# Nanobody variants against ribosome-binding factor A

The target is ribosome-binding factor A from the Terrabacteria group.

Target sequence: MSSVKQKRLEGIIRKNISDIIQFEVKDADVGFVTITDVEVSNDHSYAKVYCTFLGKNARAQAGLRALNRAKGFIRSALSQRLSIRRTPELIFVIDETEEHGRHIDEIIRQIHKDDEPQTETAEDSESEE

Starting nanobody, numbered sequentially along the chain: QLQLVESGGGLVQPGGSLRLSCEASGFTVSISVMYWYRQAPGKQRELVAFINRFDRIDYADSVKGRFTISRDNAKNTVYLQMNSLRPEDTAIYYCAKRLPGSYDLSLYWGKGTPVTVSS

A model of the two together, with the target as the first chain:
């Protein structure tokens, strides 16, 4: 499958999982969850679902445990919403990279802000597959 | 047509209380995901509280223990009870509804109700 089709599937999964979690999950321990990204494996067997929670550390871990308890329900609901032949197994992870990435990006941007014009060189080539 | 009308804002002294109301029309609150957001002058709009149809509730850390979200399904209304108010709670408070089919939390916004906490 091309990377364009994989990106489309990831977007569809992200959209539907976000709705399922917001509208259908009862467990109060989940709290408020934002789905920040979805990565689907090349064979479509797994979908890694990146999450953030309103609280920090212990609250985020409690929310993740609650999502994992609801994993089967979420996957079943996703399967019913999609017209794909096989629904991936879901792997929920807390999105830690965004915080570190923001900090690093801020430092790099501050250093470069004085020396060079704004360019798209690094962002375009670095993130493509 | 969707409509959200907030009321109950005003001027209050530190330590005081206010109850905000958000009356909805054009959709049913009891099966919706509803939010309170706030925006202080010069700042980004921030989530304050959330409630879904199963009474799953969460709060921003800055208001936890002081603010309570609730709803009255018969009146199709969502409330925000704000206790122990502080000057940093000064903002325009917005009621919002989640629009289905969005992964980036596309929201339908009310008009807002201003709250000022000042001596």
């Amino acid at each position: 499958m091309s990377s364009v089709k994989q990106k489309r599937l990831e977007g569809i999964i992200r959209k539907n999982i976000s709705d399922i979690i917001q509208f259908e999950v009862k467990d109060a321990d989940v709290g408020f969850v934002t789905i920040t990204d979805v990565e689907v494996s090349n064979d479509h067997s797994y979908a890694k679902v990146y999450c953030t929670f309103l609280g920090k550390n212990a609250r985020a871990q409690a929310g993740l445990r609650a999502l994992n308890r609801a994993k089967g329900f979420i996957r079943s609901a996703l399967s019913q919403r999609l017209s794909i032949r096989r629904t991936p197994e879901l792997i929920f992870v807390i999105d830690e990279t965004e915080e570190h990435g923001r900090h690093i990006d801020e430092i790099i941007r501050q250093i470069h802000k004085d020396d060079e014009p704004q360019t798209e060189t690094a962002e375009d080539s670095e993130s493509e597959e | 047509q969707l409509q959200l009308v907030e009321s109950g804002g005003g001027l209050v002294q530190p330590g005081g209380s206010l109850r905000l109301s958000c009356e909805a029309s054009g959709f049913t609150v009891s099966i919706s995901v509803m939010y309170w957001y706030r925006q202080a002058p010069g700042k980004q709009r921030e989530l304050v509280a959330f409630i879904n149809r199963f009474d799953r509730i969460d709060y921003a850390d800055s208001v936890k223990g002081r603010f309570t979200i609730s709803r009255d399904n018969a009146k199709n209304t969502v409330y925000l009870q704000m206790n122990s108010l502080r000057p940093e709670d000064t903002a325009i408070y917005y009621c919002a509804k989640r629009l289905p089919g969005s992964y980036d939390l596309s929201l339908y916004w009310g008009k807002g109700t201003p709250v000022t906490v000042s001596s």

All structures and binding effects here come from computation, not experiment.

## Round 1: S102Q

S102Q, in CDR3, is predicted to diminish binding relative to the starting design, our first reference. The serine only grazes target K15, which hardly explains the loss, and the glutamine variant cannot be placed reliably.

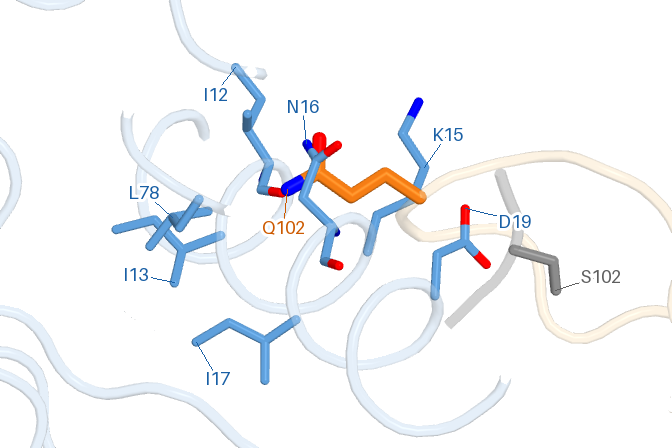
S102Q near target K15 and D19, with the old side chain gray, the new one orange and target residues blue. These views use one predicted model apiece and draw its polar contacts as dashes; a bond that most other predictions lack is treated as absent in the text.

## Round 2: R98L

With R98L, also in CDR3, predicted binding is weaker. The arginine forms a salt bridge with target D19 and lies against target Q22 and F23. Leucine's placement is uncertain, but it has no polar group to offer the aspartate, a plausible cost.

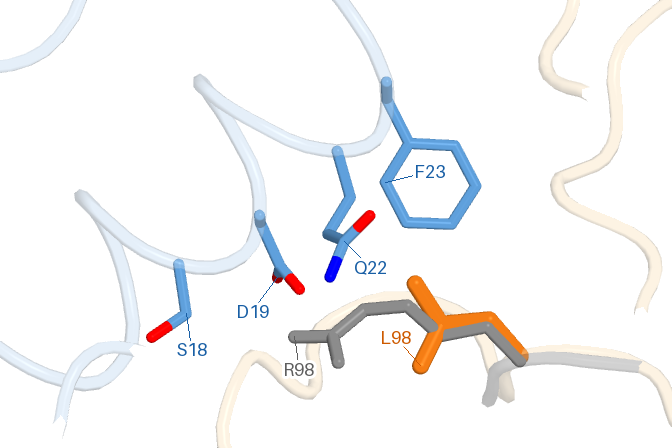
R98L beside target D19, Q22 and F23.

## Round 3: F50R

The CDR2 change F50R is predicted to be harmful. The binder's phenylalanine rests against target F32. No dependable pose emerges with arginine, whose charge probably makes it a poorer partner for that nonpolar ring.

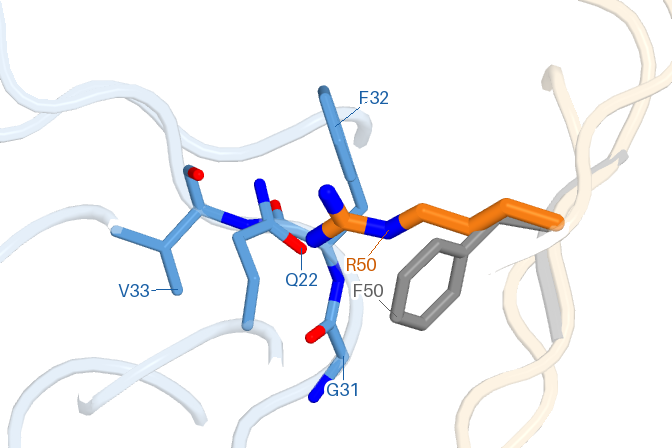
F50R with target Q22, G31 and F32.

## Round 4: R98K

R98K is predicted to be deleterious. Lysine keeps the charge that pairs with target D19, so charge alone seems insufficient. It may fit target Q22 and F23 less well than arginine's flat guanidinium group does, though the modelled complex is too uncertain to tell.

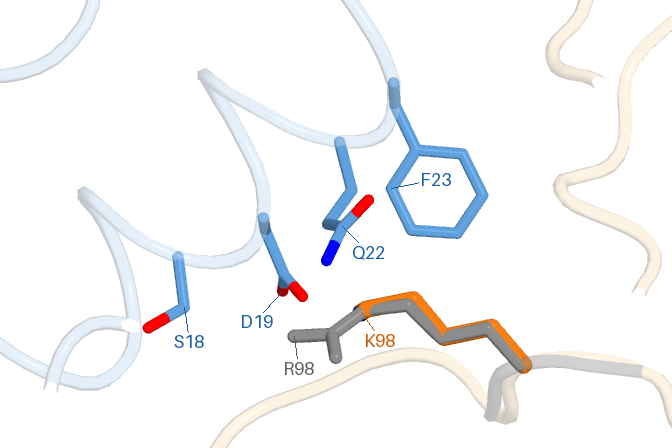
R98K near target D19, Q22 and F23.

## Round 5: Y35M

Y35M, in CDR1, is predicted to be beneficial, and this variant becomes the reference. Both side chains contact target F32, so the partner alone does not explain the gain. Flexible, nonpolar methionine may simply settle against the ring more comfortably.

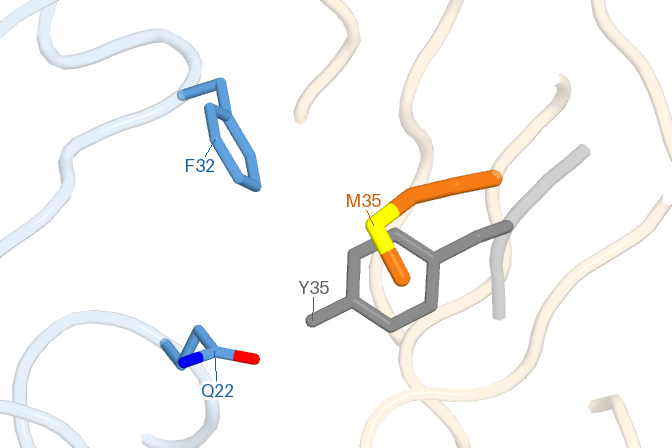
Y35M alongside target Q22 and F32.

## Round 6: R56Y

R56Y, in CDR2, is predicted to be severely damaging. The arginine hydrogen-bonds to the target backbone at I21, V25 and G31 while lying along D27, A28 and V30. The variant has no trustworthy pose, and a tyrosine hydroxyl is unlikely to replace a group that donates hydrogen bonds in several directions.

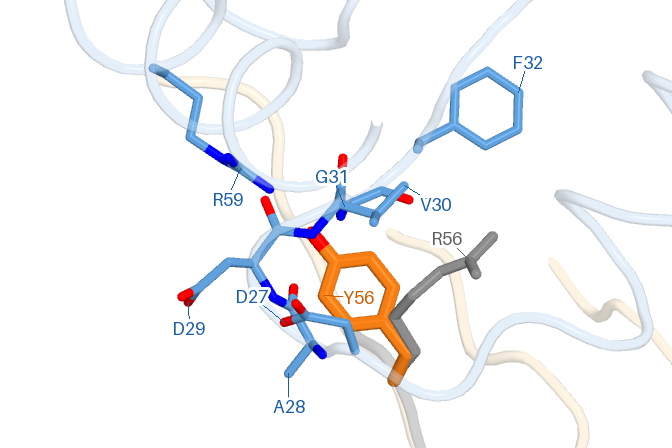
R56Y among target D27, A28, V30 and G31.

## Round 7: F54L

Predicted binding is much weaker with F54L in CDR2. The phenylalanine covers target E24, V25 and K26. Where leucine would sit is unclear, but a broad ring may suit this stretch because glutamate and lysine have nonpolar stems beneath their charged tips.

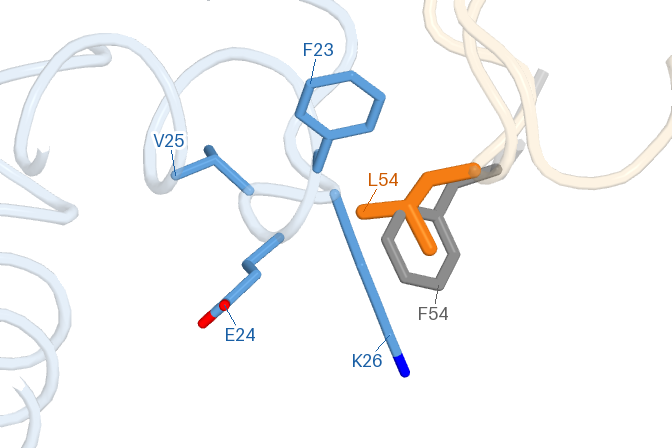
F54L next to target E24, V25 and K26.

## Round 8: F54L and Y103A

Together, F54L and Y103A are predicted to diminish binding sharply. They remove one ring from target E24 to K26 and another from target R14 and K15, leaving the arrangement unresolved. F54L already does badly alone, so the cost of Y103A cannot be read here.

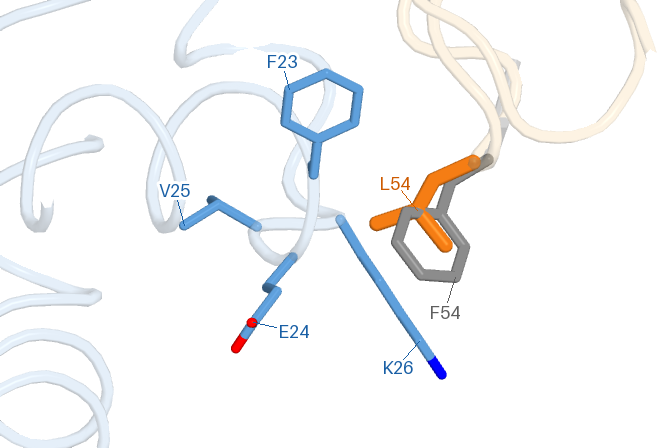
F54L with target F23 through K26.

## Round 9: F50Q and Y59V

The CDR2 pair F50Q and Y59V is predicted to be highly deleterious. In the reference, binder F50 meets target F32, while binder Y59 just brushes target L54. Losing the aromatic contact is a plausible cause, but neither change is isolated and the new contacts are uncertain.

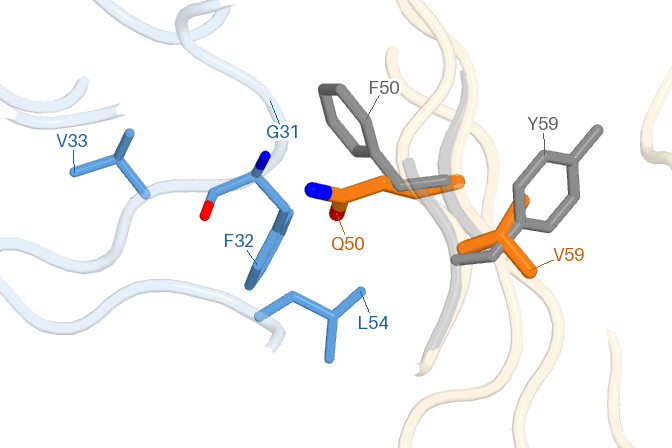
F50Q and Y59V near target F32 and L54.

## Round 10: V33I and P100L

Combining V33I with P100L is predicted to be damaging. Binder V33 in CDR1 and P100 in CDR3 both sit against target F23, and the valine also reaches target Q22. Larger side chains might crowd this patch, or losing proline might loosen the loop; without a reliable structure or single changes, neither can be blamed.

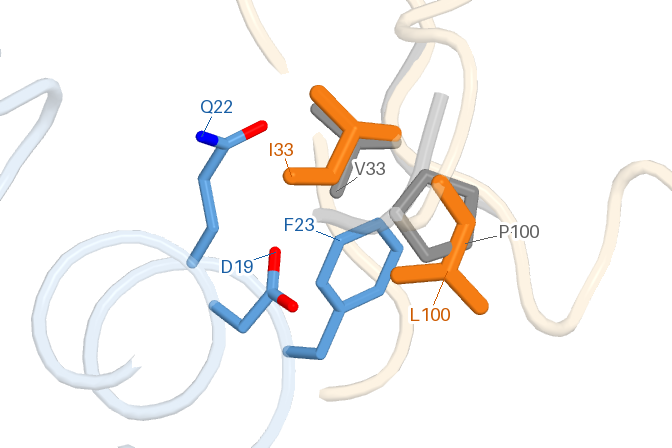
V33I and P100L around target Q22 and F23.

## Round 11: I31M and R56K

I31M with R56K gives far weaker predicted binding. Binder I31 scarcely reaches target F23, whereas R56 holds the target backbone at I21, V25 and G31. Lysine probably cannot reproduce that network, although the variant's geometry is doubtful and I31M may contribute.

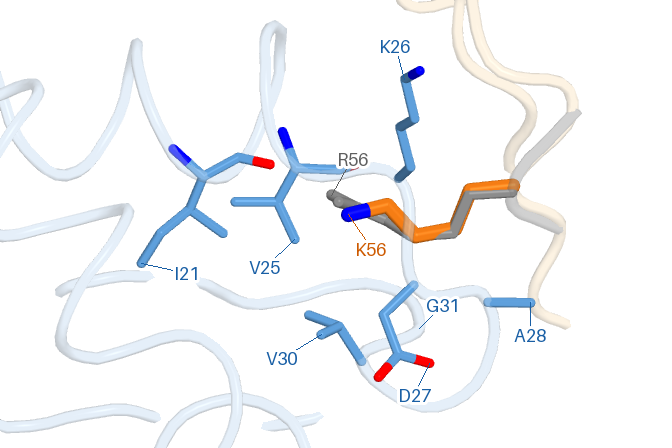
R56K amid target I21, V25, D27 and G31.

## Round 12: R53Y

R53Y, in CDR2, is predicted to be very harmful. In the reference this arginine makes only glancing contact with target F23, and the tyrosine variant finds no convincing placement. The contacts do not account for so large a loss.

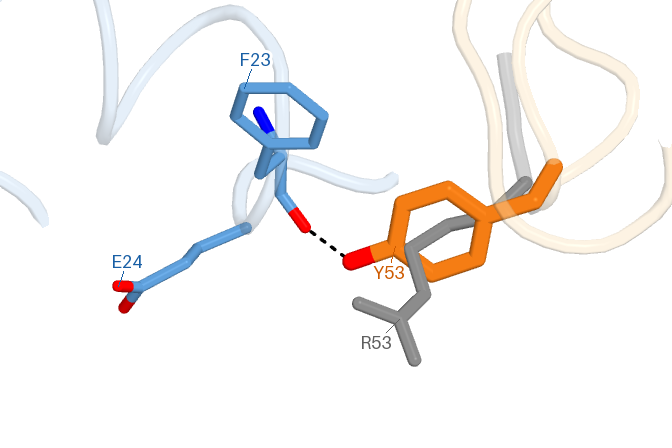
R53Y beside target F23 and E24.

## Round 13: R98Y

R98Y is predicted to boost binding and joins Y35M in the reference. Just before this change, the arginine touches and hydrogen-bonds to target Q22, without its original salt bridge. Tyrosine hydrogen-bonds to target D19 and lies against both Q22 and F23. A ring with a polar tip may serve this site in a way leucine and lysine cannot.

The nanobody also shifts: its Y103 backbone gains a hydrogen bond to target R14, and its L105 meets target F32. Some of the benefit may arise there.

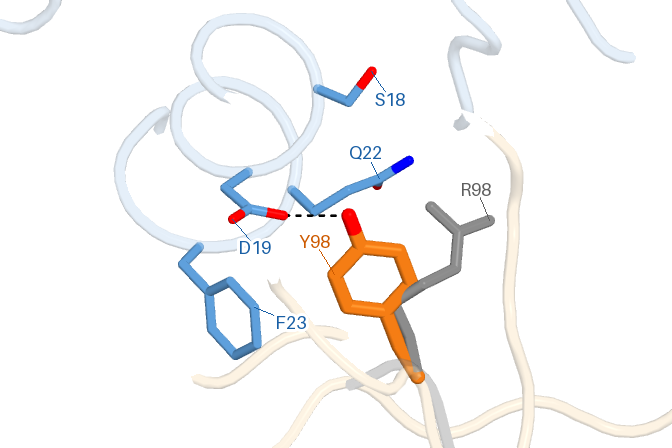
R98Y with target S18, D19, Q22 and F23.

## Round 14: L107I

The CDR3 change L107I is predicted to be strongly deleterious. Neither residue keeps a persistent contact with the target, yet the pose moves. Direct contacts offer no explanation; branching closer to the backbone may alter how the loop sits.

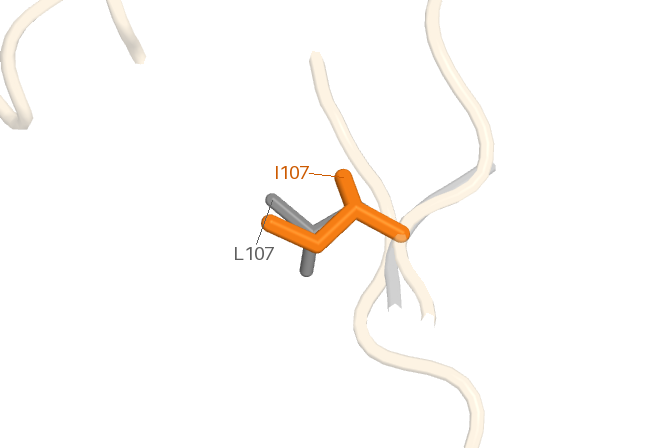
L107I, with no target residue near enough to be drawn.

## Round 15: Y98W

With Y98W, predicted binding is weaker. Tryptophan keeps the hydrogen bond to target D19 and the contacts with Q22 and F23, and adds S18. As the pose shifts, binder R56 gains a hydrogen bond to target Q22, but binder N52 loses its bond to the backbone of target V25. The bigger ring may fit locally at the expense of the wider interface.

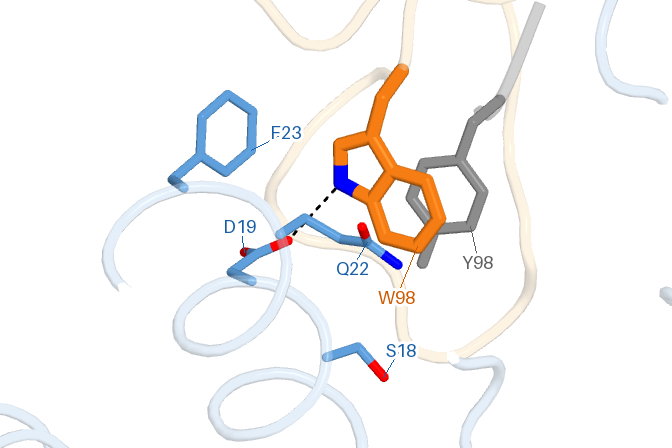
Y98W against target S18, D19, Q22 and F23.

## Round 16: S102Q

Made on the reference carrying Y35M and R98Y, S102Q is predicted to be advantageous and is kept. Glutamine, like serine, only skims target K15; the pose moves and binder L105 leaves target F32. Nothing there explains the gain. The contrast with round 1 suggests that this change depends on the surrounding sequence.

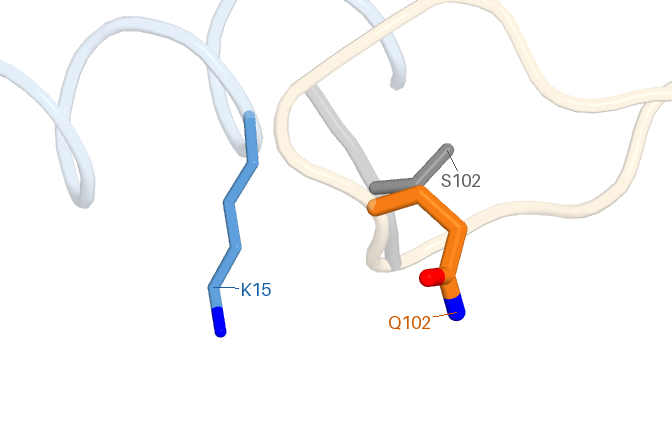
S102Q next to target K15.

## Round 17: F54Y and D104Y

F54Y and D104Y together are predicted to be helpful, and both enter the reference. Binder Y54 keeps a ring against target E24 and K26. Binder position 104 trades a salt bridge with target R14 for packing against target Q110, and in the shifted pose framework D61 forms a salt bridge with target R59. The gain cannot be assigned to either change alone.

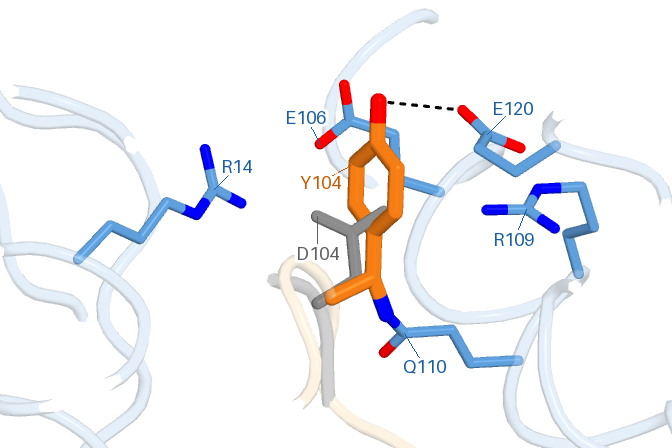
D104Y near target R14, R109 and Q110.

## Round 18: R56I

R56I is predicted to diminish binding greatly. An isoleucine side chain cannot make arginine's hydrogen bonds to the target backbone at I21, V25 and G31. Its position is undetermined, but losing that network would fit the results with tyrosine and lysine too.

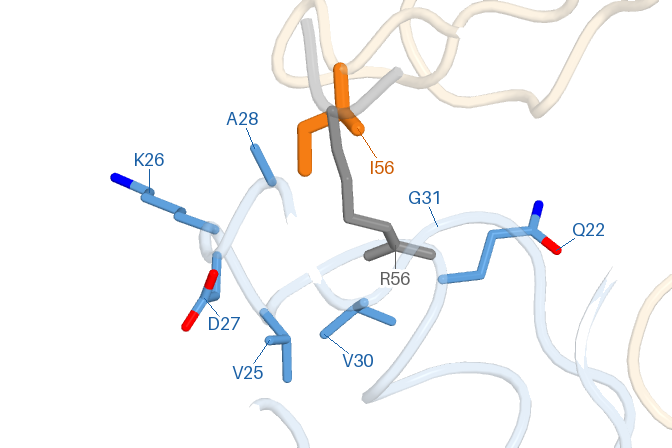
R56I among target V25, D27, V30 and G31.

## What this target wants from a binder

The best design overall is that of round 17, carrying Y35M, F54Y, R98Y, S102Q and D104Y. Its predicted binding is far stronger than the starting design's, and its interface is modelled with confidence.

Final sequence: QLQLVESGGGLVQPGGSLRLSCEASGFTVSISVMMWYRQAPGKQRELVAFINRYDRIDYADSVKGRFTISRDNAKNTVYLQMNSLRPEDTAIYYCAKYLPGQYYLSLYWGKGTPVTVSS

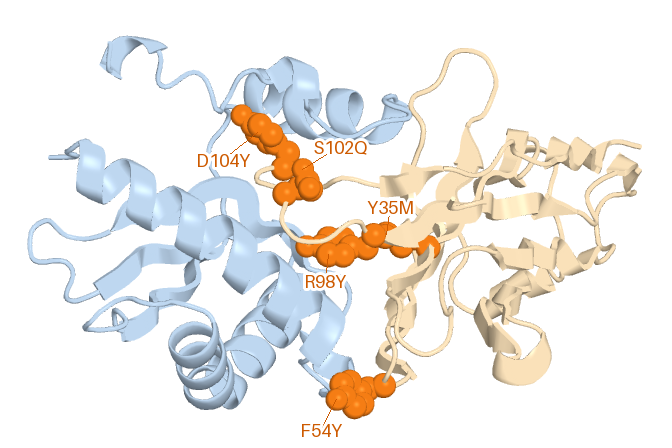
The whole final complex, with the target pale blue, the binder pale orange and side chains that differ from the start as orange spheres.

The predictions favor a CDR2 that hydrogen-bonds to the target backbone between I21 and F32, through binder N52, R53, R56 and D58. Arginine is preferred at 56, where every replacement tried comes with a large predicted loss. It is also preferred over tyrosine at 53, where it pairs with target E24 in the final model.

Around target F32, the predictions favor nonpolar side chains: methionine at binder 35 and phenylalanine at 50, alongside framework L47. Target Q22 and F23 are met by binder V33 and Y98, with P100 also against F23. Tyrosine is the best residue tried at 98, apparently because it combines packing with a hydrogen bond to target D19 without tryptophan's bulk. Binder 54 does best with an aromatic ring over target E24 and K26.

The changes to avoid, on these predictions, are arginine at binder 50, leucine at 54, leucine or lysine at 98, enlarging 33 and 100 together, and isoleucine at 107. Positions with little or no target contact still matter, and binder 102 suggests that their preferences can reverse as the rest of the nanobody changes.